The target was an HTH hxlR-type domain-containing protein from the Terrabacteria group, and the sequence shown may be one domain of it. Proteins of this family are typically DNA-binding transcription regulators. The binder was a nanobody, a single antibody domain that meets its target largely through three loops, the CDRs. All of the structures and outcomes here were computed; no one made or tested any of these binders, so every effect on binding is a prediction.

The target sequence: MNGNLKEEKKVFAANGIKNTGFYYTKSLIQGKYKLPILYCLQLDGPTRCNELLRKMETATFRSLTKALKELEADGLIIRKDYGEIPPPRVEYSLSERSRSLEPVLDAFCLWGQEHREDAVPMD

The starting nanobody: QVQLVESGGGLVQPGGSLRLSCAASGSIFSIAHLGWYRQAPGKQRELVAHIDSDGKLKYADSVKGRFTISRDNAKNTVYLQMNSLKPEDTAVYYCNEYQEDSDDDDSDTPAYLESWGQGTQVTVSS

Here is the predicted structure of the unmutated complex.
């Protein structure tokens, strides 16, 4: 509500795409797994790494954990460690900052629902 | 993905011995942390014995001096030697494996990938 899309057009024209709010948001969620992780956490709540890996299907353990660490460093997810006794029990969840992104995640989903019947194959 | 297969369970008299084996496939066993857990009817699963990737051992107080965990990285197998068995050791025993990914040497927020076996029954009765 407090954003100004007309002002954003002026920023783009004068200073280029990297100075836009659009680019800032993109920079936080870019990459193969960050959006899917955030979406899984939105839908399922607190989730363990094993379960996230299973849901990503094509991710390696390394690639998933790299995305998790970057999301945590950017304050978009919270890591909670529940135990001192093996095996470790660690869950990931959306941070308060990420909850304000939920309308963006919803928009991705709704647009996809409306357009995924296009003839162009998806990988 | 690691698959774990336990074997060696069975029925034994009090004071007897059993050796459980857990064969692992599908990952680099030498970097894994390994453990045996047990669950008796009506109780929660509990740690029995753990051996980390560096060989550091941990045992539940109830089994210290009686049980020994060991690993054979060449055979991708973890063992639990159980001596002086008691009726209270009756449970389903589960093998667990987990790996951590601590990307940087300085990171203290590792992610974990774990696997469980399907369990093997140990019954100690006269």
């Amino acid at each position: 509500m407090n954003g100004n899309l007309k002002e954003e057009k002026k920023v783009f024209a004068a200073n280029g795409i990297k100075n836009t709010g659009f680019y800032y948001t993109k920079s936080l969620i870019q990459g193969k797994y960050k959006l899917p992780i955030l979406y899984c956490l939105q839908l399922d709540g607190p989730t363990r790494c094993n379960e996230l890996l299973r849901k990503m299907e094509t991710a390696t353990f390394r690639s998933l954990t790299k995305a998790l660490k970057e999301l945590e460093a950017d304050g978009l997810i919270i890591r909670k460690d529940y135990g001192e006794i093996p095996p470790p029990r660690v869950e990931y969840s959306l941070s308060e900052r990420s909850r304000s992104l939920e309308p963006v995640l919803d928009a991705f989903c709704l647009w996809g629902q409306e357009h995924r019947e296009d003839a162009v194959p998806m990988d | 993905q690691v698959q774990l297969v336990e074997s060696g369970g069975g029925l034994v008299q009090p004071g007897g011995s059993l050796r459980l084996s857990c064969a692992a496939s599908g990952s680099i066993f030498s970097i894994a942390h390994l453990g045996w857990y047990r669950q008796a009817p009506g109780k929660q699963r509990e740690l029995v014995a753990h051996i980390d990737s560096d060989g550091k051992l941990k045992y539940a107080d109830s089994v210290k001096g009686r049980f020994t965990i060991s690993r054979d990285n060449a055979k991708n197998t973890v063992y639990l030697q159980m001596n002086s068995l008691k009726p209270e050791d009756t449970a389903v025993y589960y093998c667990n494996e987990y790996q951590e990914d601590s990307d940087d040497d300085d990171s203290d927020t590792p992610a974990y990938l774990e696997s469980w076996g399907q369990g093997t029954q140990v019954t100690v009765s006269s």

Residues were counted straight along each chain as shown, not by an antibody numbering scheme.

The site on the target had three neighborhoods. One was a helix face carrying F61, R62, T65, K66 and K69: an aromatic ring, a small polar residue and a good deal of positive charge. Beside it lay a pocket lined by N50 and L53, with R48 at its edge. The third was a proline-rich loop, I85 to P88, next to strand residues R79 and V90.

In the starting pose, the binder's framework and CDR2 covered the proline loop. Y37 lay against P86 and P87 and hydrogen-bonded to the backbone of P86, L47 touched I85, H50 touched P86, and W116 covered P87. The long CDR3 did most of the rest. Its N96, Y98 and Y112 met the prolines, D101 and D103 faced the helix, A111 sat against T65, L113 filled the pocket by N50, L53 and F61, and E114 paired with R48. This design was the first running best.

## Variant 1: positions 102, 107 and 113

The first variant carried three changes in CDR3: S to F at position 102, S to T at position 107, and L to V at position 113. It was computed to be strongly unfavorable, and the running best stayed as it was.

Before the changes, the binder's L113 sat against the target's N50, L53 and F61, S102 only grazed K69, and S107 had no lasting contact. Afterwards the model could not place any of the three dependably. Valine is smaller than leucine, so it may have filled the pocket less well, but with three changes made together the blame can't be assigned.

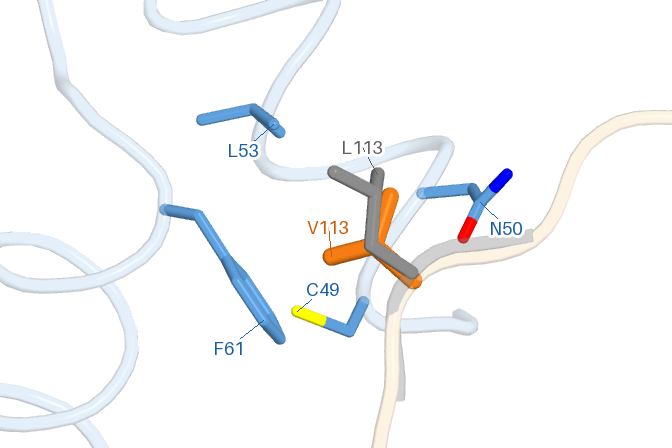
In this close-up of L to V at position 113, the old side chain is gray, the new one orange and the target's C49, N50, L53 and F61 blue, with the variant laid onto the earlier design's pose. Throughout, dashed lines are the polar contacts of just the one model drawn; the text counts only contacts that most of the models share.

## Variant 2: position 103

Next came a single change in CDR3, D to S at position 103. The prediction called it roughly even with the running best, which was kept.

The binder's D103 had formed a salt bridge with the target's R62. Serine has no charge to offer, and in the new pose S103 rested against K69 instead. The modest contact with K69 may have made up for the lost charge pair, which would fit the near tie.

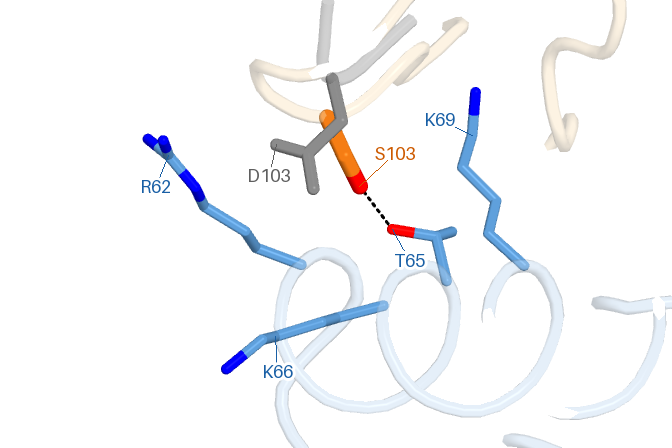
D to S at position 103, drawn with the target's R62, T65, K66 and K69.

## Variant 3: positions 58, 102 and 114

This variant combined K to E at position 58 in CDR2 with two CDR3 changes, S to I at position 102 and E to K at position 114. It came out far behind in the prediction, so nothing was carried forward.

In the running best, E114 held a salt bridge with the target's R48, and its backbone hydrogen-bonded to N50. K58 brushed past E84, I85 and P86, and S102 lightly met K69. None of the new residues had a reliable placement. Lysine at 114 would set positive charge against positive R48, a likely part of the trouble, though the other two changes could have contributed as well.

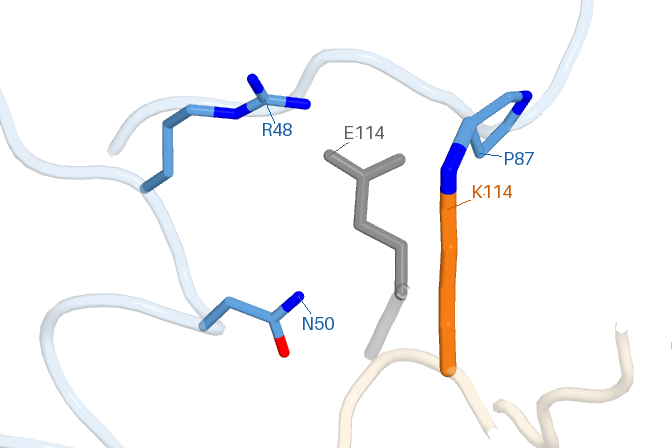
E to K at position 114, drawn with the target's R48, N50 and P87.

## Variant 4: position 103 again

Here the change was D to Y at position 103. It was computed to be favorable, by a clear margin, and this variant became the running best.

The aspartate's salt bridge with R62 was gone. In its place, Y103 lay across the target's R62, T65 and K66, and its backbone hydrogen-bonded to R62. Elsewhere, the binder's T109 gained hydrogen bonds to K69, while D101 lost the one it had made to T65. The larger side chain covered more of the helix than aspartate had, and that may have outweighed the lost charge pair.

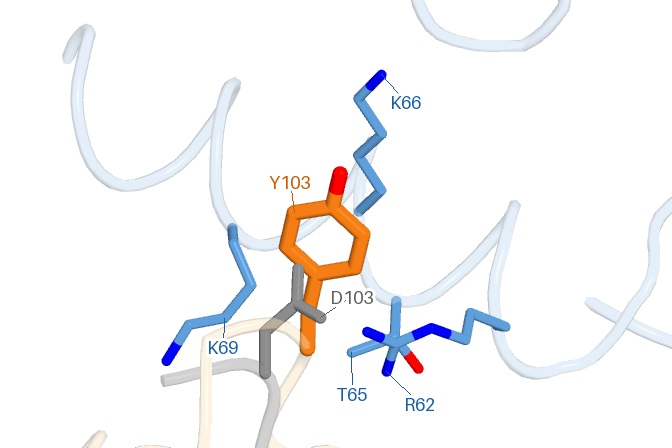
D to Y at position 103, drawn with the target's R62, T65, K66 and K69.

## Variant 5: position 111

The single change was A to Q at position 111, near the end of CDR3. It fell far behind in the prediction, and the running best held.

A111 had been tucked against the target's F61 and T65. The model gave no trustworthy placement for Q111. Glutamine is both longer and more polar than alanine, so it probably suited this close spot poorly, though this variant alone could not say which property mattered.

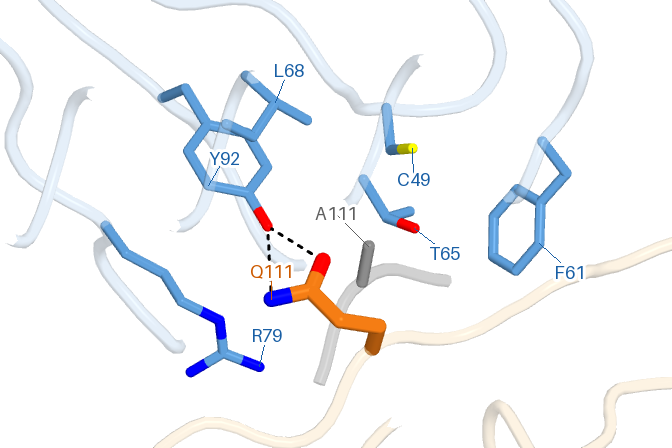
A to Q at position 111, drawn with the target's C49, F61, T65, L68, R79 and Y92.

## Variant 6: positions 50, 99 and 113

Three changes came together: H to W at position 50 in CDR2, and Q to I at position 99 and L to M at position 113 in CDR3. The result was computed to be heavily unfavorable, and the running best was unchanged.

H50 had touched the target's P86, Q99 had only skimmed F61, and L113 had filled the pocket by N50, L53 and F61. None of their replacements settled into a dependable pose. Tryptophan is much bulkier than histidine and may have crowded the proline loop, but the contacts don't separate the three effects.

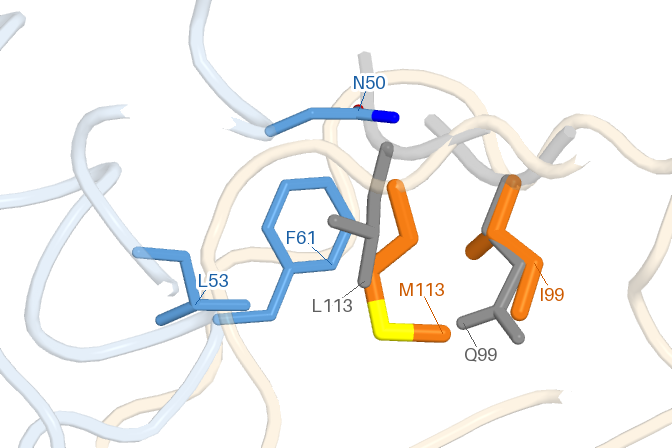
L to M at position 113 and Q to I at position 99, laid onto the earlier design's pose and drawn with the target's N50, L53 and F61.

## Variant 7: position 101

This one changed D to N at position 101 in CDR3. In the prediction it landed about level with the running best, and the aspartate was retained.

D101 had sat against the target's F61 and T65 and formed a salt bridge with R62. N101 kept the contacts with F61 and T65 but, being uncharged, lost the salt bridge. The backbone hydrogen bond from Y103 to R62 disappeared too. Asparagine is nearly the same size as aspartate, which may be why so little changed overall.

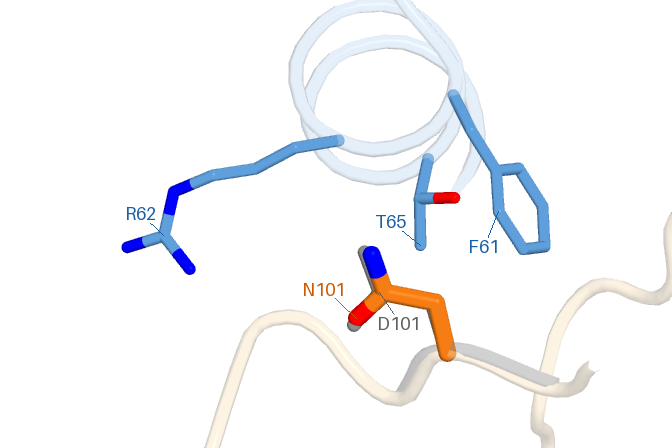
D to N at position 101, drawn with the target's F61, R62 and T65.

## Variant 8: position 100

The change was E to G at position 100, also in CDR3. It came out far behind, and the running best carried on.

E100 had made only a glancing contact with the target's F61, and G100 had no reliable pose at all. So slight a contact does not explain so large a predicted loss. Glycine makes a chain more flexible, so the loop may have held its shape less well, but that is only an inference.

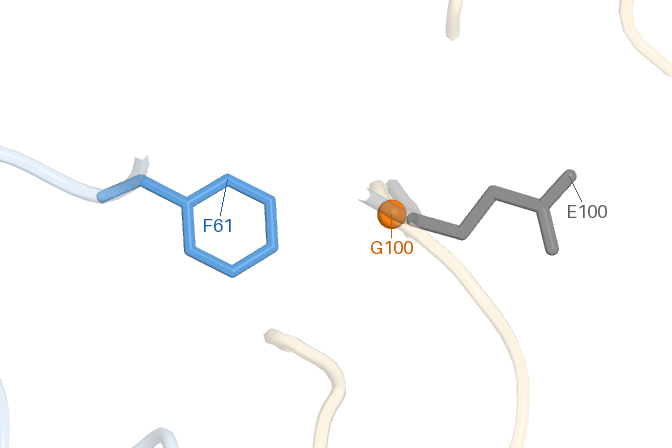
E to G at position 100, laid onto the earlier design's pose and drawn with the target's F61.

## Variant 9: position 102

Position 102 returned on its own, with S to W. This was computed to be very unfavorable, and serine stayed in the running best.

S102 had lightly met the target's T65 and K69. The model found no dependable place for W102. A large, mostly greasy ring system probably fitted badly where a small polar residue had sat beside a lysine.

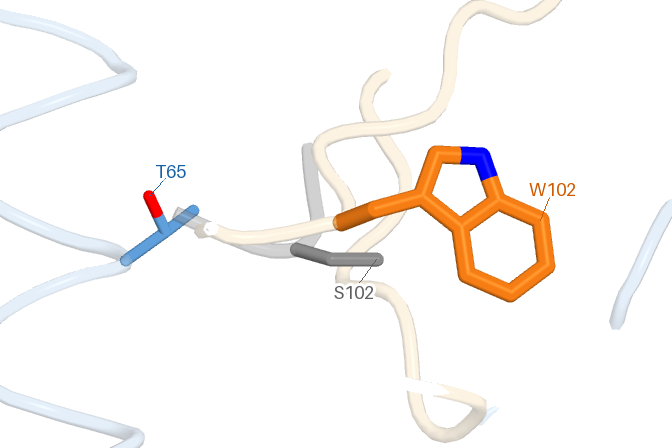
S to W at position 102, drawn with the target's T65.

## Variant 10: positions 103, 107 and 110

Three CDR3 changes were made at once: Y to D at position 103, S to G at position 107, and P to D at position 110. Together they came out far behind in the prediction, and none was carried forward.

Y103 had covered the target's R62, T65 and K66, P110 had made a backbone hydrogen bond to R79, and S107 had no steady contact. All three new residues lacked a confident placement. Aspartate at 103 had been tolerated in the starting design, so the changes at 107 and 110 probably played some part, though which one remains open.

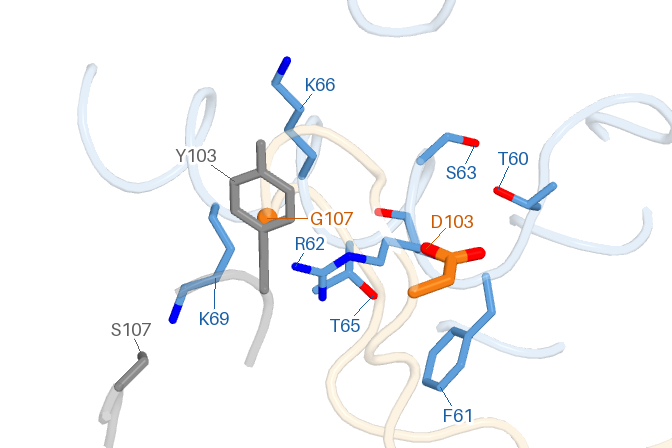
Y to D at position 103 and S to G at position 107, laid onto the earlier design's pose and drawn with the target's T60, F61, R62, S63, T65, K66 and K69.

## Variant 11: position 103, one aromatic for another

At position 103, Y was changed to W. The prediction put this variant far behind, and tyrosine remained.

Y103 had lain over R62, T65 and K66, with its backbone hydrogen-bonded to R62. No trustworthy pose emerged for W103. Tryptophan is aromatic too, but larger, and the extra bulk may have been more than this part of the helix could accept.

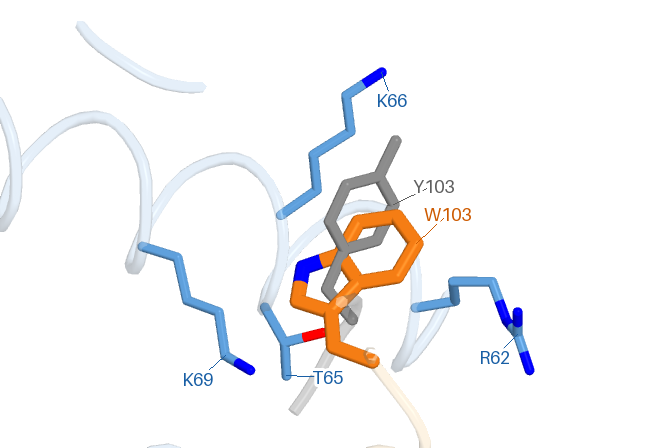
Y to W at position 103, drawn with the target's R62, T65, K66 and K69.

## Variant 12: position 111 again

This variant changed A to L at position 111. It was computed to be far less favorable than the running best, which kept its alanine.

As before, A111 had sat against the target's F61 and T65, and its replacement had no dependable placement. Leucine is greasy where glutamine is polar, yet both fell far behind. What they share is size, so the likelier problem was a lack of room.

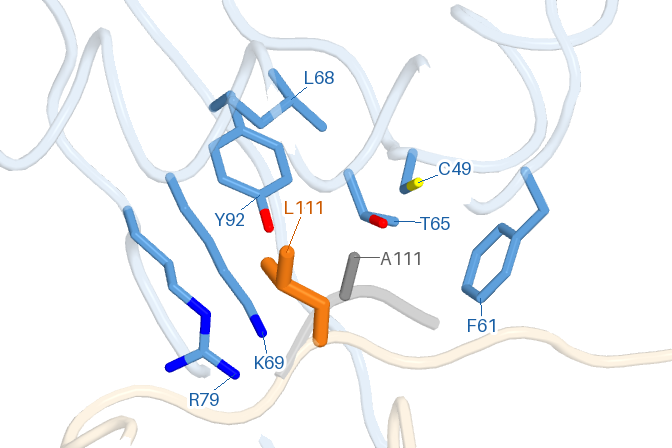
A to L at position 111, drawn with the target's C49, F61, T65, L68, K69, R79 and Y92.

## Variant 13: position 102, a polar change

Position 102 now went from S to N. The variant came out plainly ahead in the prediction and became the running best.

Serine had only grazed T65 and K69, whereas N102 formed a hydrogen bond to K69. The neighboring binder residues shifted as well: D104 gained a salt bridge with R62, and D105 gained one with K69. Y103 lost its backbone hydrogen bond to R62. Asparagine is longer than serine and still polar, which probably suited a spot beside a lysine.

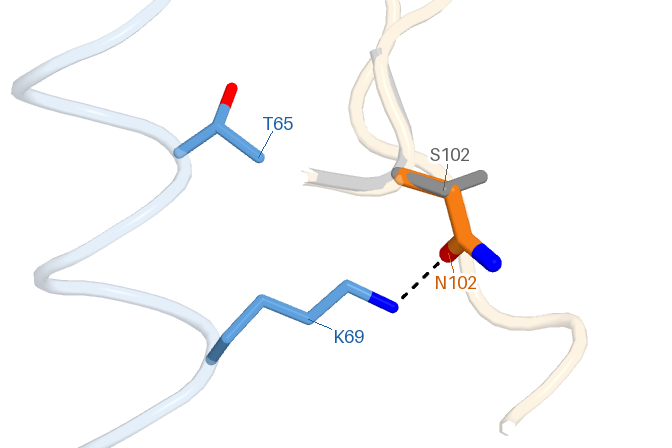
S to N at position 102, drawn with the target's T65 and K69.

## Variant 14: position 103, without the hydroxyl

Y to F at position 103 removed just one hydroxyl group. The variant was computed to be unfavorable, by a plain but not a large margin, and the running best kept tyrosine.

The contacts pointed the other way. Y103 had touched R62 and K66; F103 touched those two plus T65 and K69, and its backbone hydrogen-bonded to R62. The listed contacts therefore don't explain the loss. Phenylalanine is less polar than tyrosine, which may have counted against it on this charged surface.

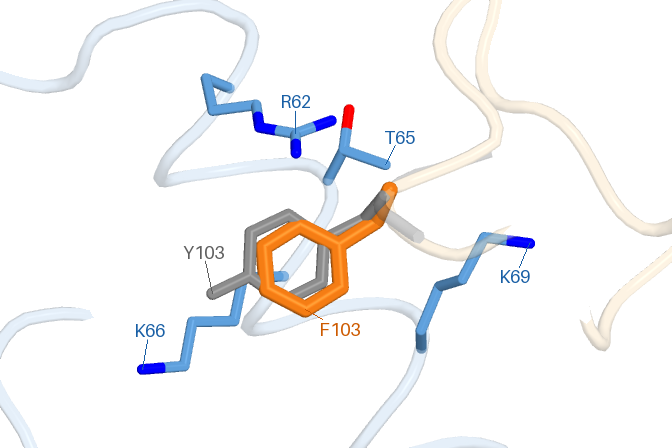
Y to F at position 103, drawn with the target's R62, T65, K66 and K69.

## Variant 15: positions 32, 54 and 103

This variant joined A to L at position 32 in CDR1, D to G at position 54 in CDR2, and Y to A at position 103 in CDR3. It was computed to be favorable, plainly so, and all three changes entered the running best.

Positions 32 and 54 had no steady contact with the target before or after. Y103 had touched R62 and K66; the much smaller A103 touched T65 and K66, while D101 gained contact with R62. Perhaps the smaller side chain left D101 more room by the helix, but the three changes were never separated, so none can take the credit.

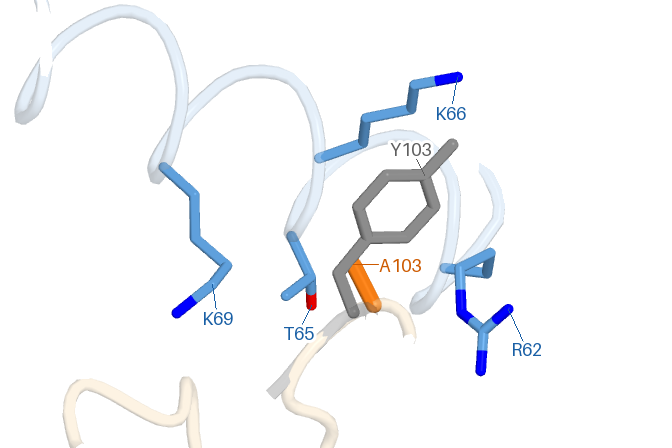
Y to A at position 103, drawn with the target's R62, T65, K66 and K69.

## The design that came through

The overall best was this last running best, which differed from the start by A32L, D54G, S102N and D103A. It was predicted to be far better than the starting design, with a confident interface.

The final sequence: QVQLVESGGGLVQPGGSLRLSCAASGSIFSILHLGWYRQAPGKQRELVAHIDSGGKLKYADSVKGRFTISRDNAKNTVYLQMNSLKPEDTAVYYCNEYQEDNADDDSDTPAYLESWGQGTQVTVSS

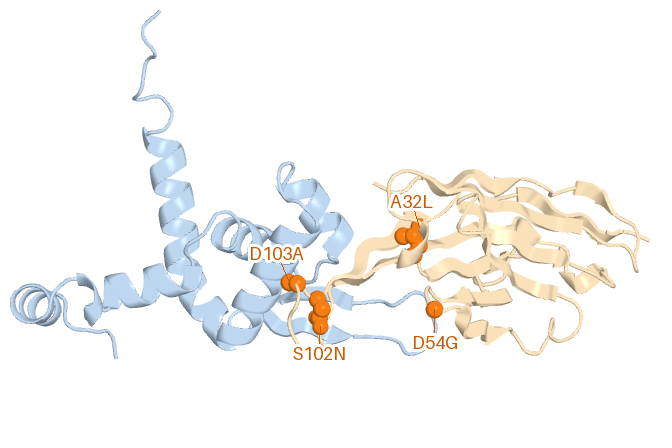
The whole final complex, with the target in pale blue, the binder in pale orange, and the side chains that differ from the start as orange spheres.

## What this target wants from a binder

The predictions favor a binder that meets the proline loop with aromatic and greasy side chains. Y37, L47, Y98, Y112 and W116 did this throughout and were never varied. H50 also touched P86; tryptophan there failed only in company with other changes.

Against the helix, the predictions favor polar and acidic residues facing R62 and K69. In the final design, D101 and D104 paired with R62, D105 paired with K69, and N102 hydrogen-bonded to K69. No single charge pair should be treated as sacred, since asparagine at 101 came out about even. At 102, asparagine was favored and tryptophan was strongly disfavored; phenylalanine and isoleucine also sat in failed variants, but never alone.

Position 103 resists a simple rule. Serine matched aspartate and tyrosine beat it, while phenylalanine and tryptophan both trailed tyrosine. Alanine was part of a favorable combination. Contact area alone was a poor guide there.

Position 111 wants to stay small, as both larger residues tried there fell far behind. Position 113 held leucine in the pocket throughout, and valine and methionine appeared only in failed combinations, so leucine is the cautious choice. Glutamate at 114 suits R48, and lysine there is best avoided on charge grounds, though it too was tested only in company. Finally, glycine at 100 is one to avoid: that residue hardly met the target, yet changing it was predicted to cost a great deal.